# Antibody Fv design against a Nevskiaceae glutaredoxin family protein

The starting design was an antibody Fv whose heavy and light chains both sat against a glutaredoxin family protein from Nevskiaceae.

Target: MATADFILLGRPECHLCEDFEAELRAHWPADGALQLRVADVDDRGEWRMRYGARIPVLLDADGEVALEGRFDLQRWQAVCARVQNRGG

Starting design: VH: QVQLQQSGAELVKPGASVKLSCKASGYNFTGRFMNWVRQRPEQGLEWIGWIEPEDGEAQYNEKFKGKATLTTDTSSSTAYMQLSRLTSEDSAVYFCARNTELLVFDYWGQGTLVTVSA VL: DIVMTQSPATLSVTPGDRVSLSCRASQSVKDYLHWYQQKSHESPRLLIKYANELYSGIPSRFSGSGSGSDFTLSINSVEPEDVGVYYCQNDFGDGITFGAGTKLELK

Predicted structure:
């Protein structure tokens, strides 16, 4: 059973969130090494408090914001490189 | 290595207040909420509340509003819980717990025993 | 508040047994259901997050299943070291609640 490497926070009525997810999946590494969880920011009070006004927000495994707002391929590629360089 | 080191046991009289501490190390203290949980003798776990260290914003279980007050000191990476107007019903072990990297309680302090006795 | 109901209250086992512990929520919590183990005189430790994700460092004999309002923690071959109390916890919405626990003890 795999632990998620990233969590994408958004809302069902959020077209920016849908666009971000589509871009992220289109550029998601094909090798199956990374796991993505998609979740509603309102599902937890902590998420709503921290991220509710900032969605879409992509959190990494350390709980830090990896990307937010508008999908940026160059930034996503840098994130992926850092994860692979950590070796784990 | 994430560690949550809690303050020592407290023996206090009814009506008093006590301030418990939870010193965090091994992670970015302001990046995670700190939670507090009560466990009374031979009873289960009760969530007391959480606090966001960066803003000082807190949310409490309704049962503990007016009983517990959560604060932090970001310069020392320490979370605090003050319990006021103590009665024998407040005798318990109190835990601090931080969320996981994905917002679940992954690390717990060792617990602080509070005994309220005349 | 979402009420978490655990059953049975106590489960007596022999090492090697396959066991299942039940947790039911009074309303759907989606998969925001987590399992903790508390051994005597210790702090709770996280076993399973999001209903079925085994936490790092937890033995593979532990597994979780379910979604919505009906959840199960399974131990496929109980070890003596598994004695303790098992709690389910939800964090759906603004509140956090725990079940009353299932005590696992040796016969």
């Amino acid at each position: 059973m795999a632990t998620a490497d990233f969590i994408l926070l958004g809302r069902p009525e959020c077209h920016l969130c849908e666009d971000f997810e589509a871009e992220l999946r289109a550029h998601w590494p094909a090798d199956g090494a990374l796991q993505l969880r998609v979740a509603d920011v309102d599902d937890r009070g902590e998420w709503r408090m921290r991220y509710g006004a900032r969605i879409p927000v992509l959190l990494d495994a350390d709980g830090e914001v990896a990307l937010e707002g508008r999908f940026d391929l160059q930034r996503w590629q840098a994130v992926c490189a850092r994860v692979q360089n950590r070796g784990g | 290595q994430v560690q949550l080191q809690q303050s020592g046991a407290e023996l206090v009289k009814p009506g008093a207040s006590v301030k418990l501490s939870c010193k965090a190390s091994g992670y970015n203290f302001t990046g995670r909420f700190m939670n507090w949980v009560r466990q009374r003798p031979e009873q289960g776990l009760e969530w007391i509340g959480w606090i966001e260290p960066e803003d000082g914003e807190a949310q409490y279980n309704e049962k503990f509003k007016g009983k517990a007050t959560l604060t932090t000191d970001t310069s020392s990476s320490t979370a605090y819980m003050q319990l006021s107007r103590l009665t024998s019903e407040d005798s318990a072990v109190y835990f601090c717990a931080r969320n996981t990297e994905l917002l679940v309680f992954d690390y717990w302090g060792q617990g602080t025993l509070v005994t309220v006795s005349a | 508040d979402i009420v978490m109901t655990q059953s049975p209250a106590t489960l007596s086992v022999t090492p090697g047994d396959r066991v299942s512990l039940s947790c039911r929520a009074s309303q759907s919590v989606k998969d925001y259901l987590h399992w903790y183990q508390q051994k005597s005189h210790e702090s709770p430790r996280l076993l399973i997050k999001y209903a079925n994700e085994l936490y790092s460092g937890i033995p593979s004999r532990f597994s979780g299943s379910g979604s919505g309002s009906d959840f199960t923690l399974s131990i496929n071959s109980v070890e003596p070291e598994d004695v303790g109390v098992y709690y389910c916890q939800n964090d759906f919405g603004d509140g956090i609640t725990f079940g009353a626990g299932t005590k696992l003890e040796l016969k």

Binder residues are prefixed H: (heavy) or L: (light) and numbered sequentially along each chain. Unprefixed residues belong to the target. All structures and binding effects here came from calculation rather than experiment.

The heavy chain covered the target helix running from G45 to Y51. H:F33 lay against E46, M49 and R50, H:W50 against G45 and E46, and H:N99 hydrogen-bonded to E46. Nearby, H:L102 reached the strand residue I7. The light chain held the loop before the helix, with salt bridges from L:K30 to D43 and from L:D91 to R44, while L:D31 and L:E53 paired with R37 on a strand. Each step was made on, and compared with, the best design so far, called the parent.

## Step 1: L:L54I

L:L54I was predicted to be tolerated, with no gain, and the parent stayed. The leucine, in CDR-L2, had only grazed T3. The variant could not be placed with confidence, so the isoleucine's contacts remained unknown.

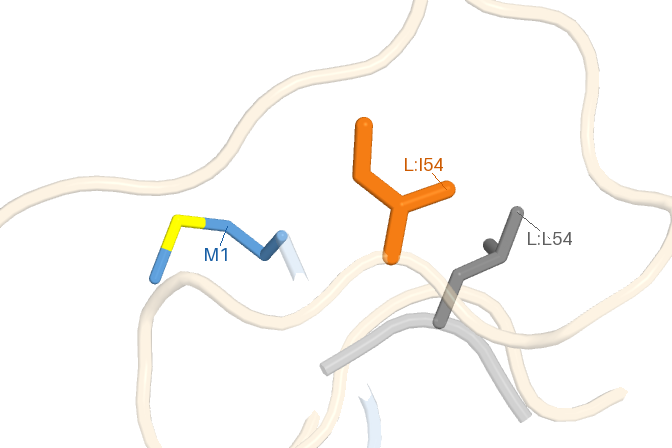
L:L54I near M1, with the old side chain gray, the new one orange and the target blue. Throughout, dashed lines are the polar contacts of just the one model drawn; some don't hold up in repeat predictions, and the text doesn't count them.

## Step 2: H:E101P

H:E101P outperformed the parent in silico by a wide margin and replaced it. The CDR-H3 glutamate had hardly reached G63. Proline settled against Y51, L59 and G63, and its backbone hydrogen-bonded to R44 and W47. This largely nonpolar patch probably suited a ring better than a carboxylate, and proline may also have stiffened the loop in a useful shape.

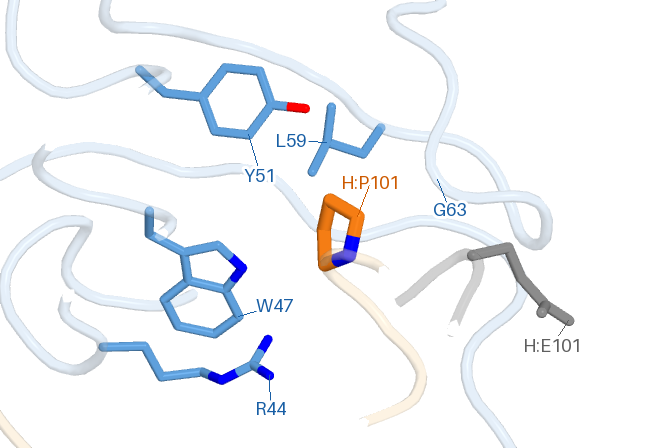
H:E101P with R44, W47, Y51, L59 and G63, the old binder overlaid on the new pose.

## Step 3: H:F33W and H:V104I

The pair H:F33W and H:V104I was level with the parent by the score and was not kept. In CDR-H1, tryptophan covered E46, M49 and R50 as phenylalanine had, and CDR-H3 position 104 still only skimmed R44. H:R32 gained contact with D62, but H:W50 left G45, and H:P101 lost both Y51 and its bond to W47. The added bulk found no new partners.

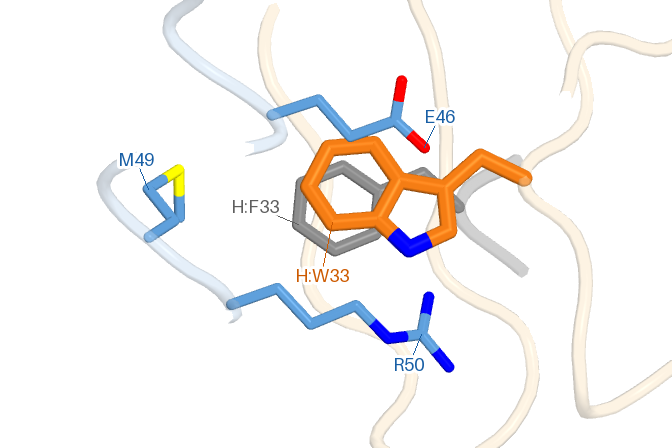
H:F33W with E46, M49 and R50.

## Step 4: H:P101M and L:Y50D

With H:P101M and L:Y50D, the design was less likely to bind, by the model, and was dropped. Methionine preserved the proline's contacts and added R50. In CDR-L2, aspartate gave up the tyrosine's hydrogen bond to R44 and most of its contact with R37, although L:Y32 gained a bond to R37. Either a looser CDR-H3 or the missing aromatic ring could have been responsible.

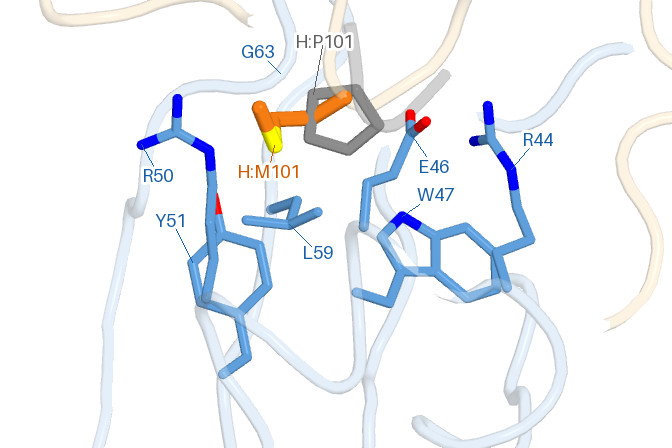
H:P101M among R44, W47, R50, Y51, L59 and G63.

## Step 5: H:P101V

On its own, H:P101V was predicted to be damaging, so proline stayed. Valine kept L59, G63 and the backbone bond to R44, but lost Y51 and merely rested against W47 instead of bonding to it. H:W50 also came off M49. A small hydrophobic side chain was apparently not enough, pointing to a role for proline's backbone constraint.

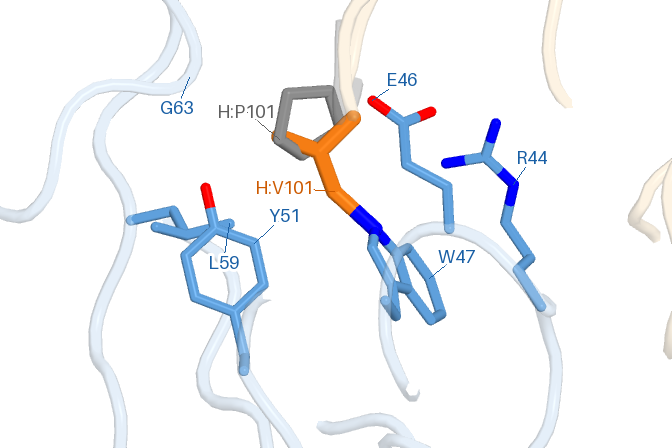
H:P101V among R44, W47, Y51, L59 and G63.

## Step 6: L:D91L

L:D91L neither outperformed nor underperformed in silico, and was set aside. This CDR-L3 position traded its salt bridge and packing with R44 for a backbone hydrogen bond, and the pose shifted. H:E57 paired with R50, H:P101 reached A61 and H:L102 reached D5, while H:F33 left E46 and M49 and H:R32 lost its salt bridge to E64. The gains may have offset the losses.

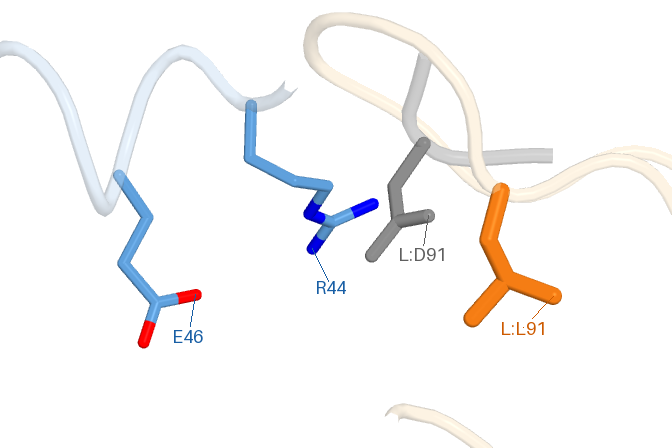
L:D91L beside R44 and E46.

## Step 7: L:F92L

L:F92L left the design about as likely to bind, by the model, and the parent was retained. Leucine leaned on D43 as the CDR-L3 phenylalanine had, and L:E53 regained a salt bridge to R37. The contact with D43 did not seem to need an aromatic ring.

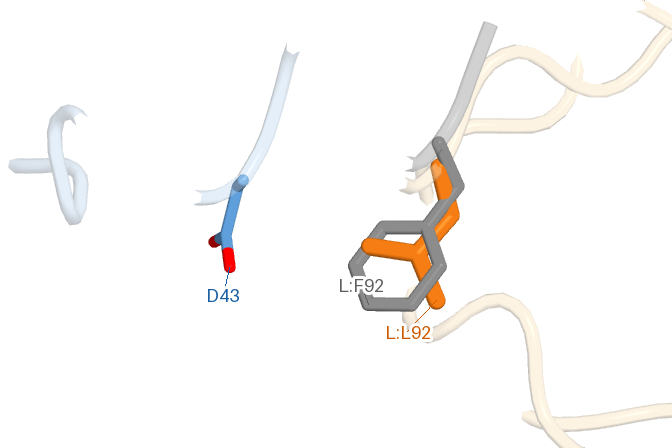
L:F92L beside D43.

## Step 8: H:L102I and L:E53F

Together, H:L102I and L:E53F were inferior by the score and were discarded. Isoleucine held I7 but exchanged A61 for L59. In CDR-L2, the glutamate had rested on T3, whereas phenylalanine found no lasting partner, and H:W50 lost M49. Earlier branching in the CDR-H3 side chain or the lost acid near R37 might each have hurt.

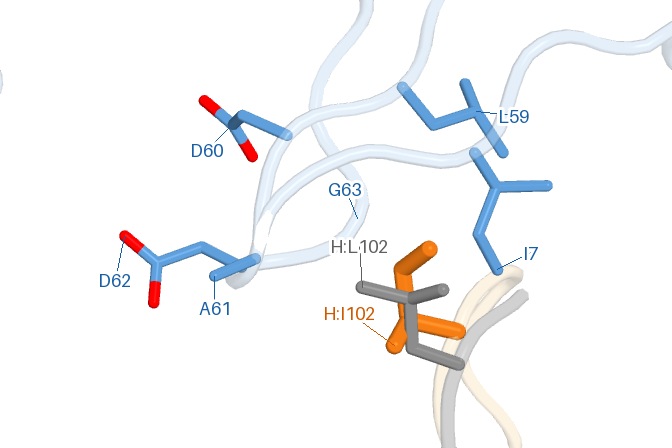
H:L102I with I7, L59 and A61.

## Step 9: H:E52L and L:Y32F

The variant carrying H:E52L and L:Y32F underperformed in silico and went no further. Leucine in CDR-H2 removed a salt bridge to R50 and scarcely met that residue. Phenylalanine in CDR-L1 still lay against D43, R44 and W47, but lacked the hydroxyl for tyrosine's hydrogen bond to D43. Each mutation removed a polar interaction, and their shares of the loss could not be separated.

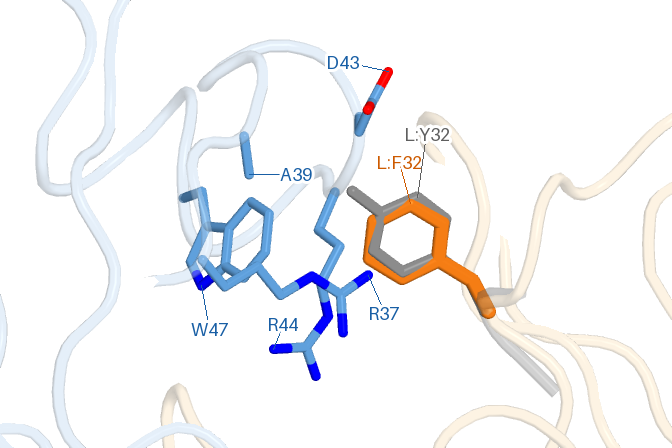
L:Y32F with D43, R44 and W47.

## Step 10: H:L102F and L:F92T

Combining H:L102F with L:F92T was predicted to be damaging, and the parent stood. Phenylalanine added F6 and D60 to the leucine's I7 and A61. Threonine, however, all but lost D43, and L:Y32 came off R44. New contacts from H:E52 to R50 and L:E53 to R37 did not make up the difference. Threonine may have been too small to cover D43, or the ring at H:102 too bulky.

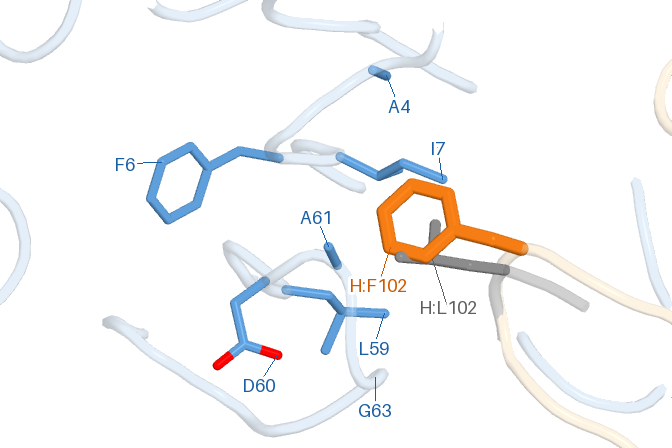
H:L102F with F6, I7, D60 and A61.

## Step 11: L:D31E

L:D31E was tolerated in the prediction but brought no advantage, so it was not adopted. The longer CDR-L1 acid lost the salt bridge to R37, while L:E53 formed one. R37 seemed able to take its counter-charge from either loop.

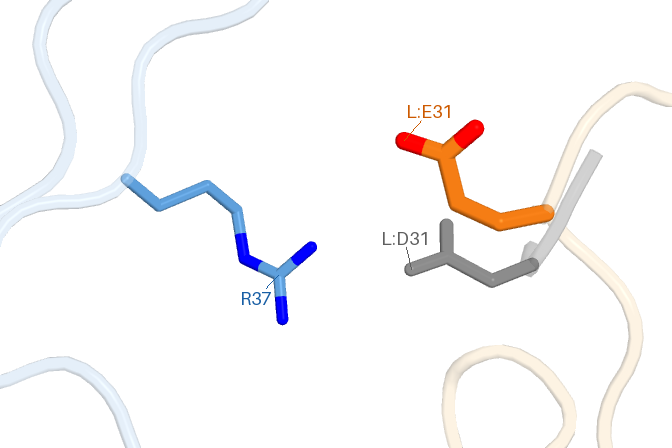
L:D31E beside R37.

## Step 12: H:P101L and L:E53K

By the model, H:P101L with L:E53K was less likely to bind, and neither was kept. Leucine retained G63 and the backbone bond to W47, but lost Y51, L59 and the bond to R44. Lysine left T3 and only brushed Q35. The result fitted a preference for proline, though a positive charge near R37 could also have contributed.

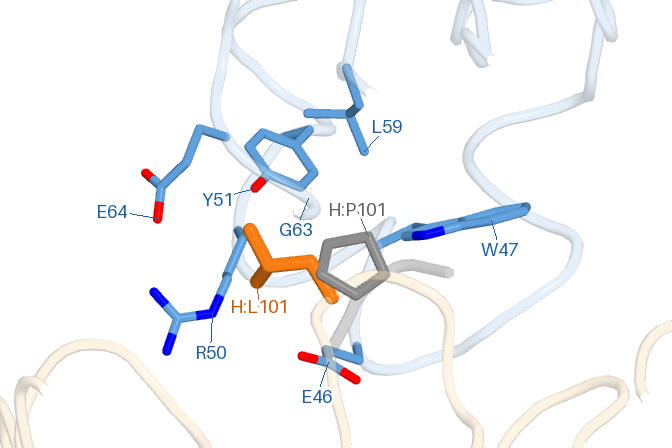
H:P101L among W47, Y51, L59 and G63.

## Step 13: H:L103S

H:L103S was superior by the score, and the variant became the parent. The CDR-H3 leucine had made no consistent contact with the target, and serine only just reached R44, so the contacts did not explain the gain. A small polar residue may have eased the fit of the loop.

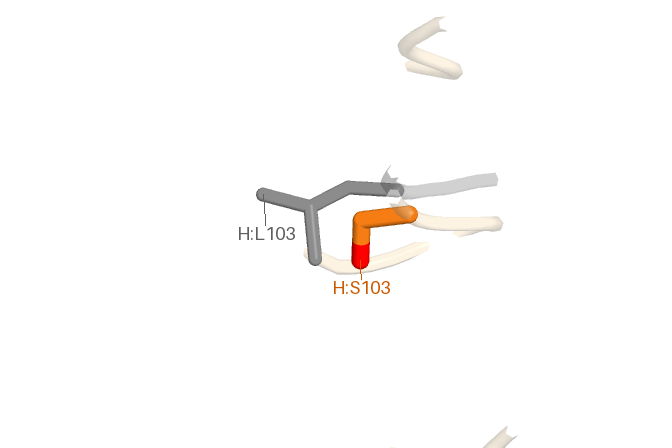
H:L103S, with no target residue close enough to be drawn.

## Step 14: H:N99S and H:T100L

H:N99S plus H:T100L was predicted to be advantageous, and both were carried forward. Serine kept the asparagine's hydrogen bond to E46. Where threonine had only skirted R44 and E46, leucine lay against D62 and bonded to R44 through its backbone. H:L102 left G63 but gained A4 and F6, and H:R32 picked up G63. CDR-H3 appeared better seated, though neither mutation was tested alone.

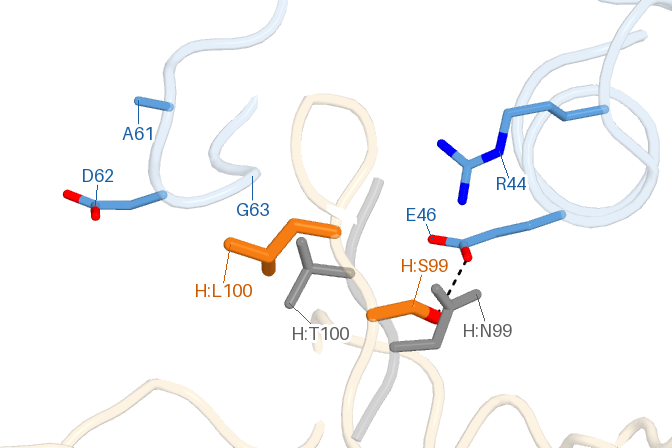
H:N99S and H:T100L with R44, E46 and D62.

## Step 15: H:R32G and H:E52D

The design with H:R32G and H:E52D outperformed its parent in silico and took its place. The CDR-H1 arginine had bonded to the D62 backbone, touched G63 and paired with E64. Glycine gave these up for a backbone hydrogen bond to R50, while the shorter acid at H:52 kept its salt bridge to R50. H:T30 gained a backbone bond to R50, H:E54 packed against it, and H:N35 bonded to E46, although H:L102 lost a contact with R37. The two smaller residues may jointly have let the loops close around R50.

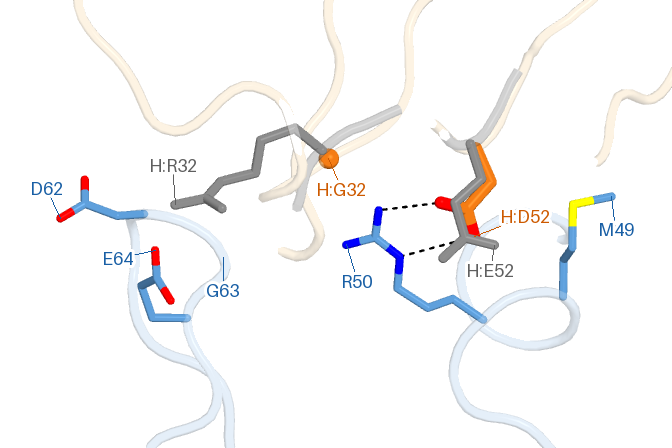
H:R32G and H:E52D with R50, D62, G63 and E64.

## The final design

The best design came from step 15 and carried H:R32G, H:E52D, H:N99S, H:T100L, H:E101P and H:L103S, with the light chain unchanged. It was far superior to the start by the score, and its interface was predicted with confidence.

Final design: VH: QVQLQQSGAELVKPGASVKLSCKASGYNFTGGFMNWVRQRPEQGLEWIGWIDPEDGEAQYNEKFKGKATLTTDTSSSTAYMQLSRLTSEDSAVYFCARSLPLSVFDYWGQGTLVTVSA VL: DIVMTQSPATLSVTPGDRVSLSCRASQSVKDYLHWYQQKSHESPRLLIKYANELYSGIPSRFSGSGSGSDFTLSINSVEPEDVGVYYCQNDFGDGITFGAGTKLELK

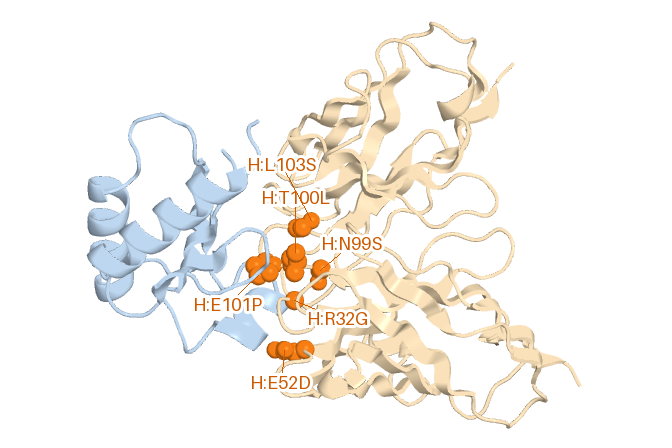
The final complex, with the target pale blue, the binder pale orange and the mutated side chains as orange spheres.

## What the target wanted from a binder

The predictions favored a CDR-H3 that presented its backbone to R44 and W47. Proline at H:101, against L59 and G63, gave the largest single gain. Leucines flanked it, H:L100 on D62 and H:L102 on A4 through I7 and A61, with serine at H:99 bonding to E46 and serine at H:103 reaching R44 through its backbone.

On the helix, the favored arrangement surrounded R50 with the backbone of H:30 to H:32 and acids at H:52 and H:54, while aromatics at H:33 and H:50 covered E46 and M49. The light chain supplied tyrosines at L:32 and L:50 for hydrogen bonds to D43 and R44, a large hydrophobic residue at L:92, and charged partners for D43, R37, R44 and R48. The salt bridges from L:D31 and L:D91 each proved replaceable when other contacts formed.

The predictions argued against replacing H:P101, even with another hydrophobic residue. With less certainty, since the mutations came in pairs, they also disfavored changing H:L102, shrinking L:F92 to threonine, removing the acids at H:52 and L:53, and losing either of those tyrosines.